Side-chain changes in a nanobody directed at a Paenibacillus DUF1048 domain-containing protein

Target sequence: MSINDIIVGKKKWRAHVSRVKALPQDYQIVYKEIQKYLFKVGTVELTDWTGLLSGIIDLFEEGAVLGKGVFEVTGSDVAAFCDDLIKDSNT

Starting nanobody (VHH): QVQLVESGGGLVQPGGSLRLSCAASGIILRNSYPGWYRQAPGKQRELVARSYSSNIKLYADSVKGRFTISRDNDKSTVYLQMNSLKPEDTAVYYCNIRPWFEGSSSPDDSWGQGTQVTVSS

Computed backbone of the complex, before any changes:
């Protein structure tokens, strides 16, 4: 792991944090729960984590622009939502 | 190079149906989340539908319940079934494909020529 890899990782993490903070509060709360769930299941490498989280932020930004509440986007079962995304990312 | 070719548009009466197709080449469709946008004259291009997975789809409120996005990964084709069409659905429809994974070349800038849908009152 190079010094450039560490710097790039910090920039990507800060960009994700900034994008999430710009979301409505209900989306921010669910995003944090998604992060906890994904780390608990332990099935995604760090690189895959960044890509999966980027996709979730894209989805949440589009949902928010459309004026949808977070559960209109994820459904009421957020764990099932995450499981569906994990299945798609592993193929 | 990613190429997107929309088809299936046309002139239809209010209440009618159309099925749009988008042939995608130069990209693996199963690793992306395709979407449909539309643009009426003098208006900004707006998101109509996007599929993030088989179970996770977003629709604009104006089309929810009337439009259905689907895909056939083996044929590299994205579909938009449009039912109960209204004059306000008149627009050029474009497909767009976003990559699922960080670091891949993004087709966010890739747009086809679009397909015209006209719903005459």
């Amino acid at each position: 792991m190079s010094i450039n890899d560490i710097i790039v990782g910090k920039k990507k993490w800060r960009a994700h944090v900034s994008r999430v903070k710009a979301l409505p509060q209900d989306y921010q709360i669910v995003y944090k729960e998604i992060q906890k769930y994904l780390f608990k299941v332990g099935t995604v490498e760090l690189t895959d984590w960044t890509g999966l989280l980027s996709g979730i932020i894209d989805l949440f930004e589009e949902g928010a622009v459309l004026g949808k509440g977070v559960f209109e986007v994820t459904g009421s079962d957020v764990a099932a939502f995450c499981d569906d995304l994990i299945k798609d990312s592993n193929t | 190079q990613v190429q997107l070719v929309e088809s299936g548009g046309g002139l239809v009466q209010p209440g009618g149906s159309l099925r749009l197709s988008c042939a995608a080449s130069g990209i693996i469709l199963r690793n992306s989340y395709p979407g449909w946008y539309r643009q009426a004259p003098g208006k900004q291009r707006e998101l109509v539908a996007r599929s993030y997975s088989s179970n996770i789809k977003l629709y604009a409120d104006s089309v929810k319940g009337r439009f259905t996005i689907s895909r056939d990964n083996d044929k590299s084709t994205v579909y938009l079934q449009m039912n109960s069409l209204k004059p306000e659905d008149t627009a050029v429809y474009y497909c767009n494909i976003r990559p699922w994974f960080e670091g891949s070349s993004s087709p966010d800038d890739s747009w086809g020529q679009g397909t015209q849908v006209t719903v005459s009152s």

Numbering is sequential along each chain rather than by an antibody scheme, and residues belong to the nanobody unless marked as the target's. All structures, and every gain or loss in binding described here, were computed rather than measured.

The site was a largely helical surface on which acidic side chains bordered hydrophobic ones. In the starting design, target Glu62 formed salt bridges with Arg50 and Arg98 and hydrogen bonds with Tyr37 and Tyr52. Ile56 and Leu58 of CDR2 together covered target Leu59, Leu66, Val73, Phe81 and Leu85. Tyr33 of CDR1 lay against target Gly55 and Asp58, Trp100 of CDR3 met target Ser89, and framework Asp61 paired with target Lys68. This design was the first running best, and each mutant was made from and compared with the running best of the time.

(1) Tyr52Arg + Phe101Tyr was predicted to bind worse. Arg52 still touched target Leu59 but gave up the tyrosine's packing on target Asp58 and hydrogen bond to target Glu62, while Tyr101 only grazed target Gly51. Ile56 also left target Leu59 and Leu85, so poorer hydrophobic packing may have outweighed a new backbone hydrogen bond from Ser104 to target Asp58.

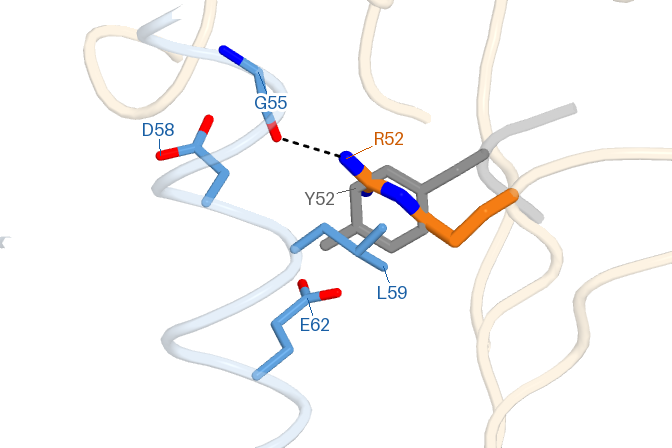
Tyr52Arg beside target Asp58, Leu59 and Glu62, with the old side chain in gray, the new in orange and target residues in blue. Here and below, any dashes link polar atoms that lie close in one sampled model; the text follows the consensus of the predictions, so the two can differ.

(2) Tyr52Arg + Glu102Pro reduced predicted binding. In a shifted pose, Arg52 reached target Leu85 and formed a salt bridge with target Asp88, but the bond to target Glu62 and the same Ile56 contacts were again lost. Position 102 had no stable contact before or after. The new ion pair apparently did not compensate, and the starting design was retained.

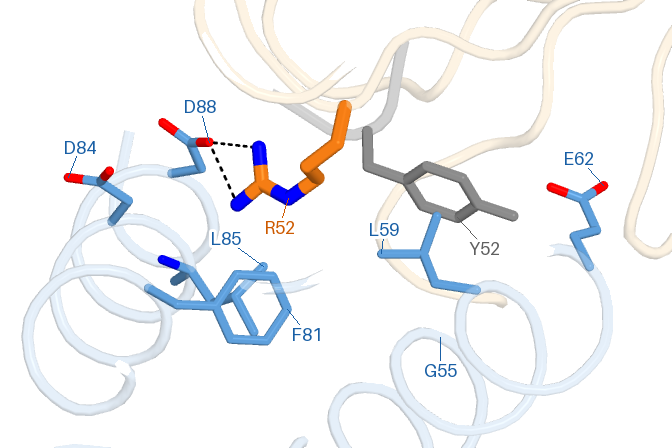
Tyr52Arg with target Leu59, Glu62, Leu85 and Asp88.

(3) Trp100Tyr + Ser106Asp + Pro107Lys was predicted to bind better and became the running best. Whereas Trp100 had rested on target Ser89, Tyr100 packed against target Gly51 and Leu52, a less polar surface that plausibly suited an aromatic ring. Positions 106 and 107 made no lasting contact in either form, although an effect on the CDR3 loop could not be excluded.

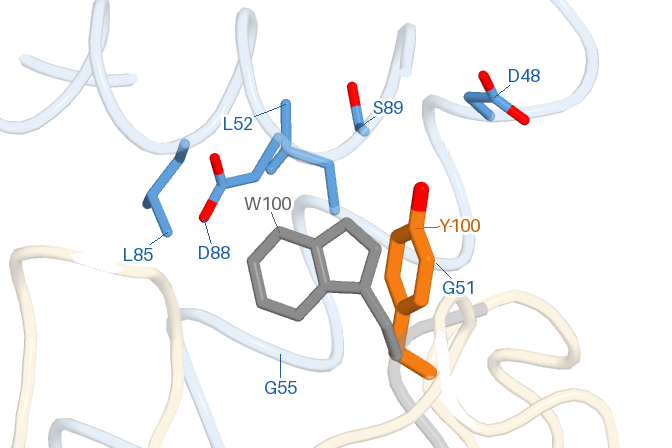
Trp100Tyr with target Gly51, Leu52 and Ser89.

(4) Tyr33Arg + Ser54Arg + Ile56Ala was predicted to be deleterious. Arg33 and Arg54 added salt bridges to target Asp58 and Asp88, respectively. However, Ala56 kept only target Phe81 and no longer reached target Leu85, and Tyr100 lost target Leu52. Exposed ion pairs, which compete with water, may have been a poor exchange for this packing.

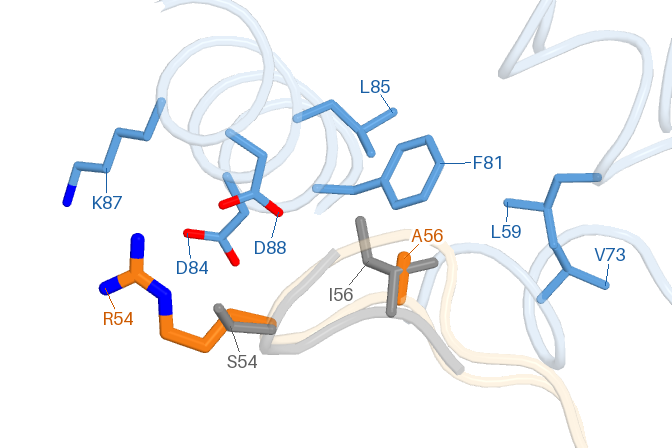
Ile56Ala and Ser54Arg with target Phe81, Leu85 and Asp88.

(5) Arg50Gln + Tyr100Ala greatly reduced predicted binding, and the complex could not be modelled with confidence. The changes removed the charge that had paired with target Glu62 and the ring that had covered target Gly51 and Leu52. Either loss could have been responsible.

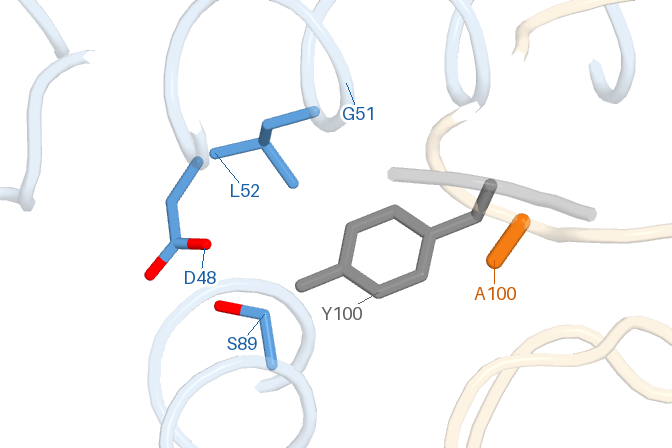
Tyr100Ala with target Asp48, Gly51 and Leu52.

(6) Arg98Thr + Gly103Pro was predicted to bind far worse. The short, neutral Thr98 reproduced neither the salt bridge to target Glu62 nor the packing on target Asp58. Pro103 lost the glycine's marginal contact with target Thr50, and Tyr100 slipped off target Leu52. Both the missing charge and a stiffer loop were plausible causes.

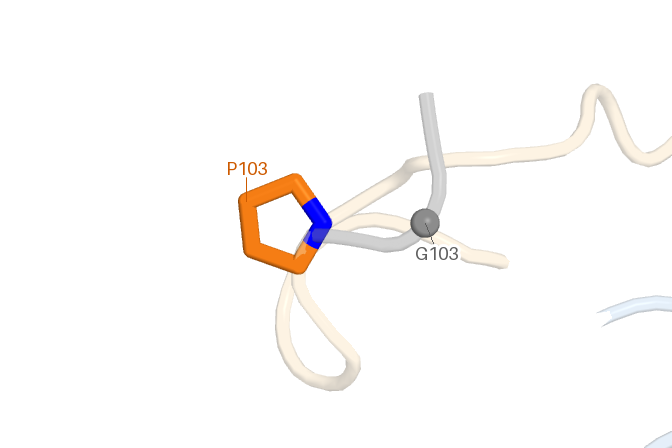
Gly103Pro, with the old binder overlaid on the new pose and no target residue near enough to be drawn.

(7) With Arg50Tyr + Tyr52Lys + Leu58Trp, predicted binding fell sharply, and no reliable binding mode emerged. Arg50, Tyr52 and Leu58 had all contacted target Glu62, and Leu58 had also fitted against target Leu59, Gly63, Leu66 and Lys68. Loss of the arginine's salt bridge or crowding by tryptophan might explain the result, but the changes were not separated.

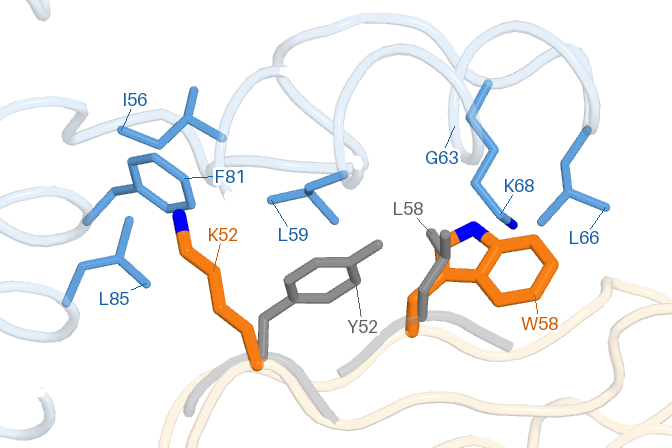
Tyr52Lys and Leu58Trp, overlaid on the earlier design's pose, with target Leu59, Gly63, Leu66 and Lys68.

(8) Arg30Trp + Tyr52Ala improved predicted binding and was carried forward. Arg30 had only brushed target Thr91, whereas Trp30 packed on target Asp88 and Ser89. Ala52 kept contact with target Leu59 but shed the tyrosine's hydrogen bonds. The pose shifted, bringing Tyr33 onto target Leu85 and Ser53 onto target Phe81, and moving the Ser54 backbone hydrogen bond from target Asp88 to Asp84. The small alanine may have allowed this seating while tryptophan supported its edge.

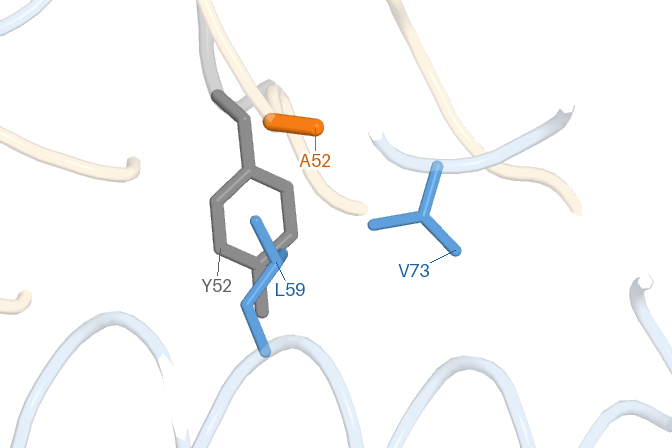
Tyr52Ala near target Leu59 and Val73, with the old binder overlaid on the new pose.

(9) Tyr33Thr + Arg98Lys + Gly103Asn was predicted to be strongly deleterious. Thr33 lost target Gly55 and Leu85, and Lys98, although still positive, did not maintain the salt bridge to target Glu62. Gly103 had by now acquired a main-chain hydrogen bond with target Gly51, which Asn103 lacked. The pose moved, and any of these losses could have contributed.

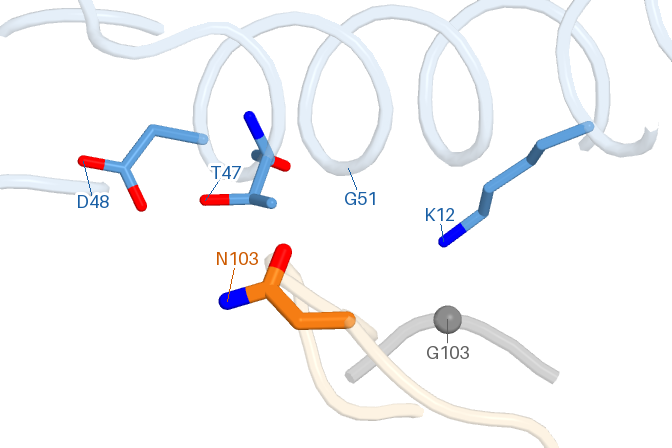
Gly103Asn near target Lys12, Asp48 and Gly51, with the old binder overlaid on the new pose.

(10) Tyr59Phe + Tyr100Phe was predicted to bind much worse, although only hydroxyl groups were removed. Phe59 kept the backbone hydrogen bond to target Lys68, and Phe100 stayed on target Leu85, where Tyr100 had settled, while also touching target Asp88. The local contacts did not explain the decline, but elsewhere Ser53 left target Phe81 and Ser54 lost its backbone bond to target Asp84.

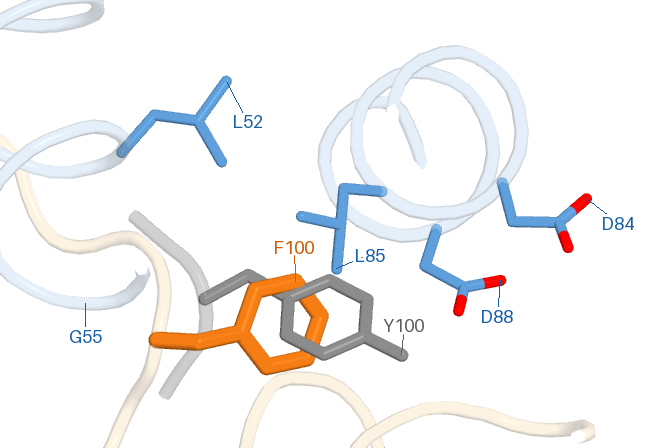
Tyr100Phe with target Leu52, Leu85 and Asp88.

(11) Predicted binding was reduced by Ala52Tyr + Gly103Tyr. The restored Tyr52 again packed on target Asp58 and hydrogen-bonded to target Glu62, but the pose shifted, Trp30 left target Asp88 and Ser89, and Tyr33 left target Leu85. Tyr103 lost the main-chain bond to target Gly51. This was consistent with a preference for small residues at these positions, without showing which mattered more.

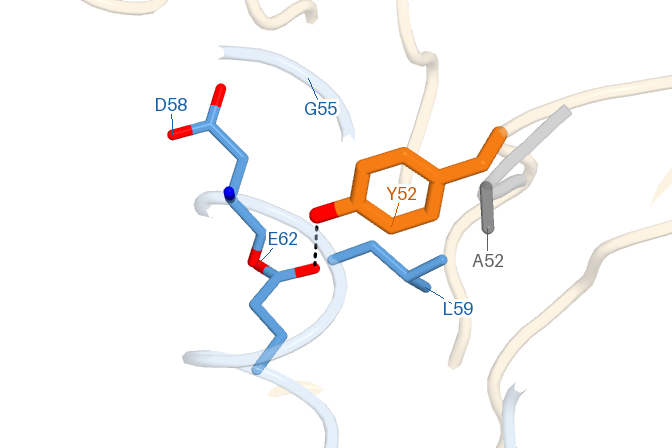
Ala52Tyr with target Asp58, Leu59 and Glu62, the old binder overlaid on the new pose.

(12) Ser54Arg + Ile56Ser + Arg98His was predicted to bind worse. Arg54 replaced the serine's hydrogen bonds to target Asp84 with a salt bridge, but approached the like charge of target Lys87. Ser56 traded packing on target Val73 and Thr74 for a hydrogen bond to the target Val73 backbone. His98 bonded to target Asp58 instead of pairing with target Glu62. The new polar contacts apparently did not make up for those surrendered.

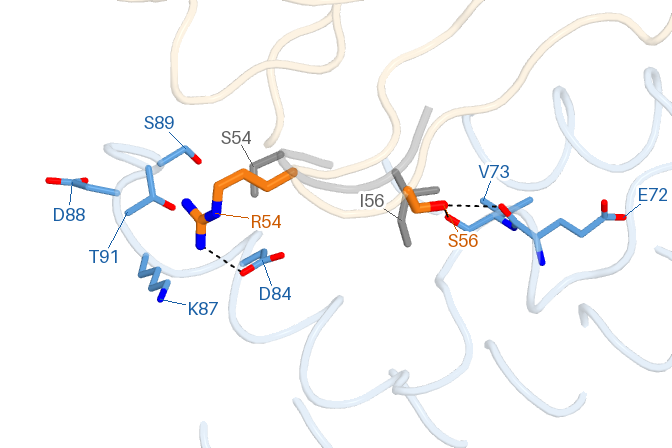
Ser54Arg and Ile56Ser with target Val73, Asp84 and Lys87.

(13) Ser53His + Ile56Ser + Gly103Ser caused a large reduction in predicted binding. His53 extended from target Phe81 to Asp84, while neighbouring Ser54 lost its backbone bond to that aspartate. Ser56 again exchanged packing for hydrogen bonds, here to the backbone of target Glu72 and Val73. Even serine at 103 did not preserve the bond to target Gly51, suggesting that the loop needed glycine's compactness or flexibility.

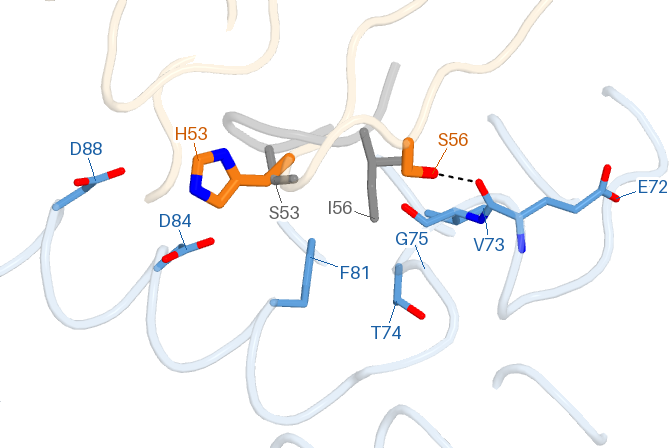
Ile56Ser and Ser53His with target Glu72, Val73, Phe81 and Asp84.

(14) Trp30Arg + Ala52Arg + Glu102Ser was predicted to bind far worse. Arg30 scarcely touched the target where tryptophan had packed, and Arg52 turned from target Leu59 to target Phe81 and Asp84, forming a salt bridge with the latter. Ser102 gained hydrogen bonds to target Gly51 and Asp58. However, the pose shifted and Ser53 and Ser54 lost their hold on target Phe81 and Asp84, possibly displaced by Arg52.

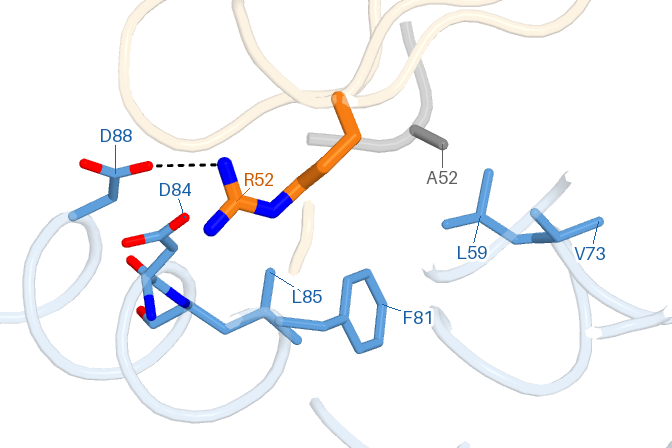
Ala52Arg with target Leu59, Phe81 and Asp84.

(15) Ser53Phe + Ile56Leu was strongly deleterious to predicted binding. Both side chains broadened their contacts, Phe53 adding target Asp84 and Leu85, and Leu56 adding target Phe81. Yet Trp30 came away from target Asp88 and Ser89, and the backbone bond from Ser54 to target Asp84 disappeared. Extra bulk in CDR2 may have kept its neighbours from seating.

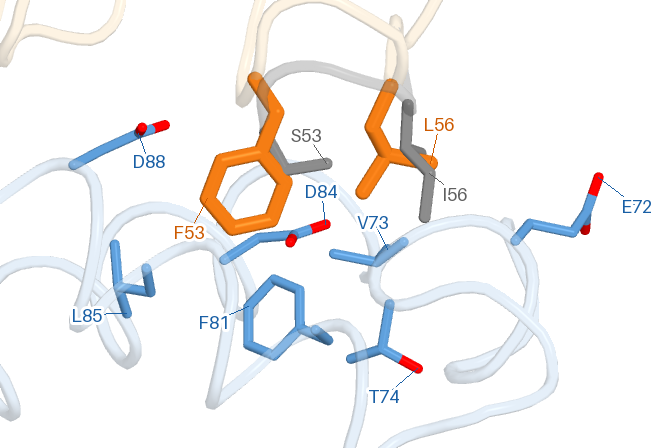
Ile56Leu and Ser53Phe with target Val73, Phe81, Asp84 and Leu85.

(16) Phe101His + Ser104Tyr lowered predicted binding. Phe101 had come to pack on target Val44, Asp48 and Leu52, whereas the more polar His101 found no stable partner. Tyr104 lost the serine's backbone and side-chain hydrogen bonds to target Asp58 and merely skimmed the surface. The pose shifted, probably because this stretch of CDR3 had lost its footing.

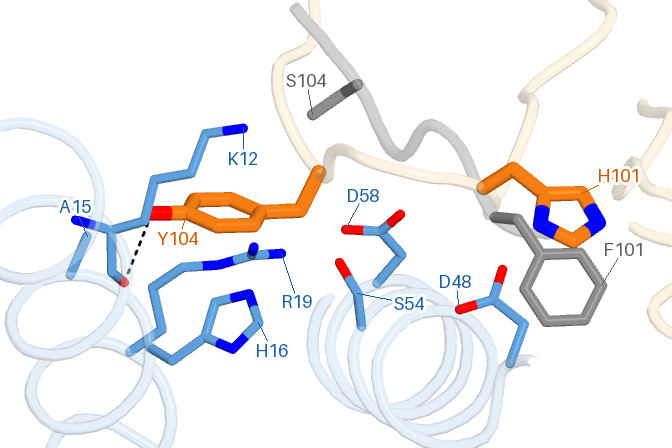
Phe101His and Ser104Tyr near target Lys12, Asp48, Ser54 and Asp58, with the old binder overlaid on the new pose.

(17) Phe101Tyr + Ser105Phe was predicted to be beneficial and became the running best. Tyr101 kept target Asp48 and Leu52, though not Val44. Where Ser105 had made no stable contact, Phe105 packed against target Lys12 and His16 and formed a backbone hydrogen bond to target Ser54. A ring can lie well against histidine and the aliphatic part of lysine, so this added surface was the likelier source of the gain, although it was not tested alone.

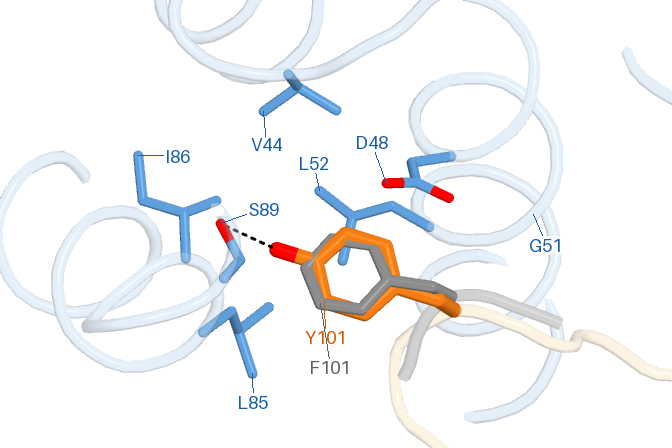
Phe101Tyr with target Val44, Asp48 and Leu52.

(18) Tyr33Trp + Asp106Tyr was predicted to bind worse. Trp33 added target Leu52 and Ile56 to the tyrosine's contacts, but the pose shifted, and Ser53 and Ser54 lost target Phe81 and Asp84. Tyr106 abolished a salt bridge that Asp106 had come to form with target Lys12. Either the larger ring or the lost charge could have accounted for the decline.

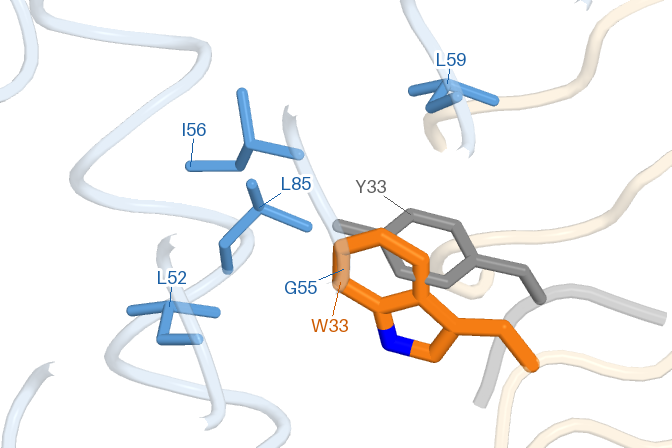
Tyr33Trp with target Leu52, Gly55, Ile56 and Leu85.

(19) For Trp30Arg + Pro34Val + Lys57Thr, predicted binding was reduced. Arg30 made only glancing contact with target Asp88, on which tryptophan had packed, despite its complementary charge. Positions 34 and 57 had no steady contact in either form, but Ser53 and Ser54 again lost target Phe81 and Asp84. Trp30 may have helped hold CDR2 in place, although indirect effects of the other changes remained possible.

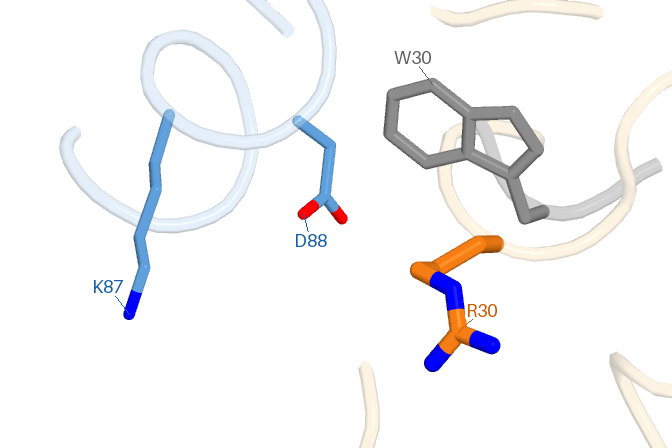
Trp30Arg with target Lys87 and Asp88.

The best design overall was mutant 17, which carried Arg30Trp + Tyr52Ala + Trp100Tyr + Phe101Tyr + Ser105Phe + Ser106Asp + Pro107Lys. It was predicted to bind far better than the starting design, and its interface was modelled with confidence.

Final sequence: QVQLVESGGGLVQPGGSLRLSCAASGIILWNSYPGWYRQAPGKQRELVARSASSNIKLYADSVKGRFTISRDNDKSTVYLQMNSLKPEDTAVYYCNIRPYYEGSFDKDDSWGQGTQVTVSS

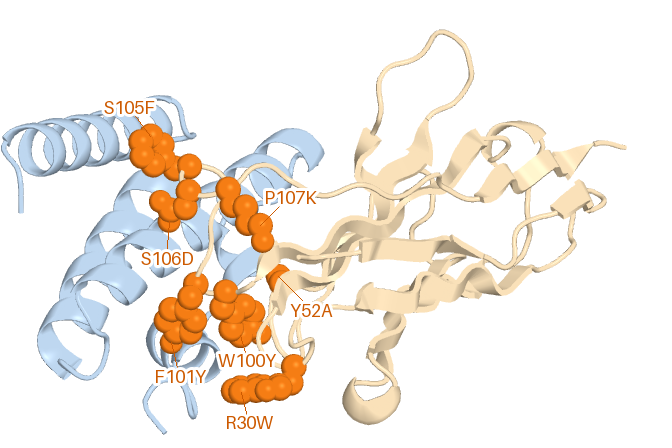
The final complex, with the target in pale blue, the nanobody in pale orange and side chains that differ from the start as orange spheres.

Because changes were always made in combination, the preferences at individual positions were inferences. The predictions favored arginines at 50 and 98, supported by Tyr37, around target Glu62, with Asp61 and Asp106 facing target Lys68 and Lys12. They favored aromatic side chains spread across the site: Trp30 on target Asp88, Tyr33 and Tyr100 on target Leu85, tyrosine or phenylalanine at 101 on target Leu52, and Phe105 on target Lys12 and His16. Aliphatic Ile56 and Leu58 suited the surface around target Val73. Small residues were preferred where the chains came close: Ala52, Ser53 and Ser54 against target Leu59, Phe81 and Asp84, and Gly103 and Ser104 against target Gly51 and Asp58.

The predictions disfavored replacing either central arginine or Gly103, adding bulk at positions 52 to 54, exchanging Ile56 for a smaller or polar residue, and removing the hydroxyls of Tyr59 and Tyr100 together. Although the site was acidic, no mutant that introduced an arginine was predicted to bind better, and new contacts repeatedly failed to help when existing packing and backbone hydrogen bonds were lost.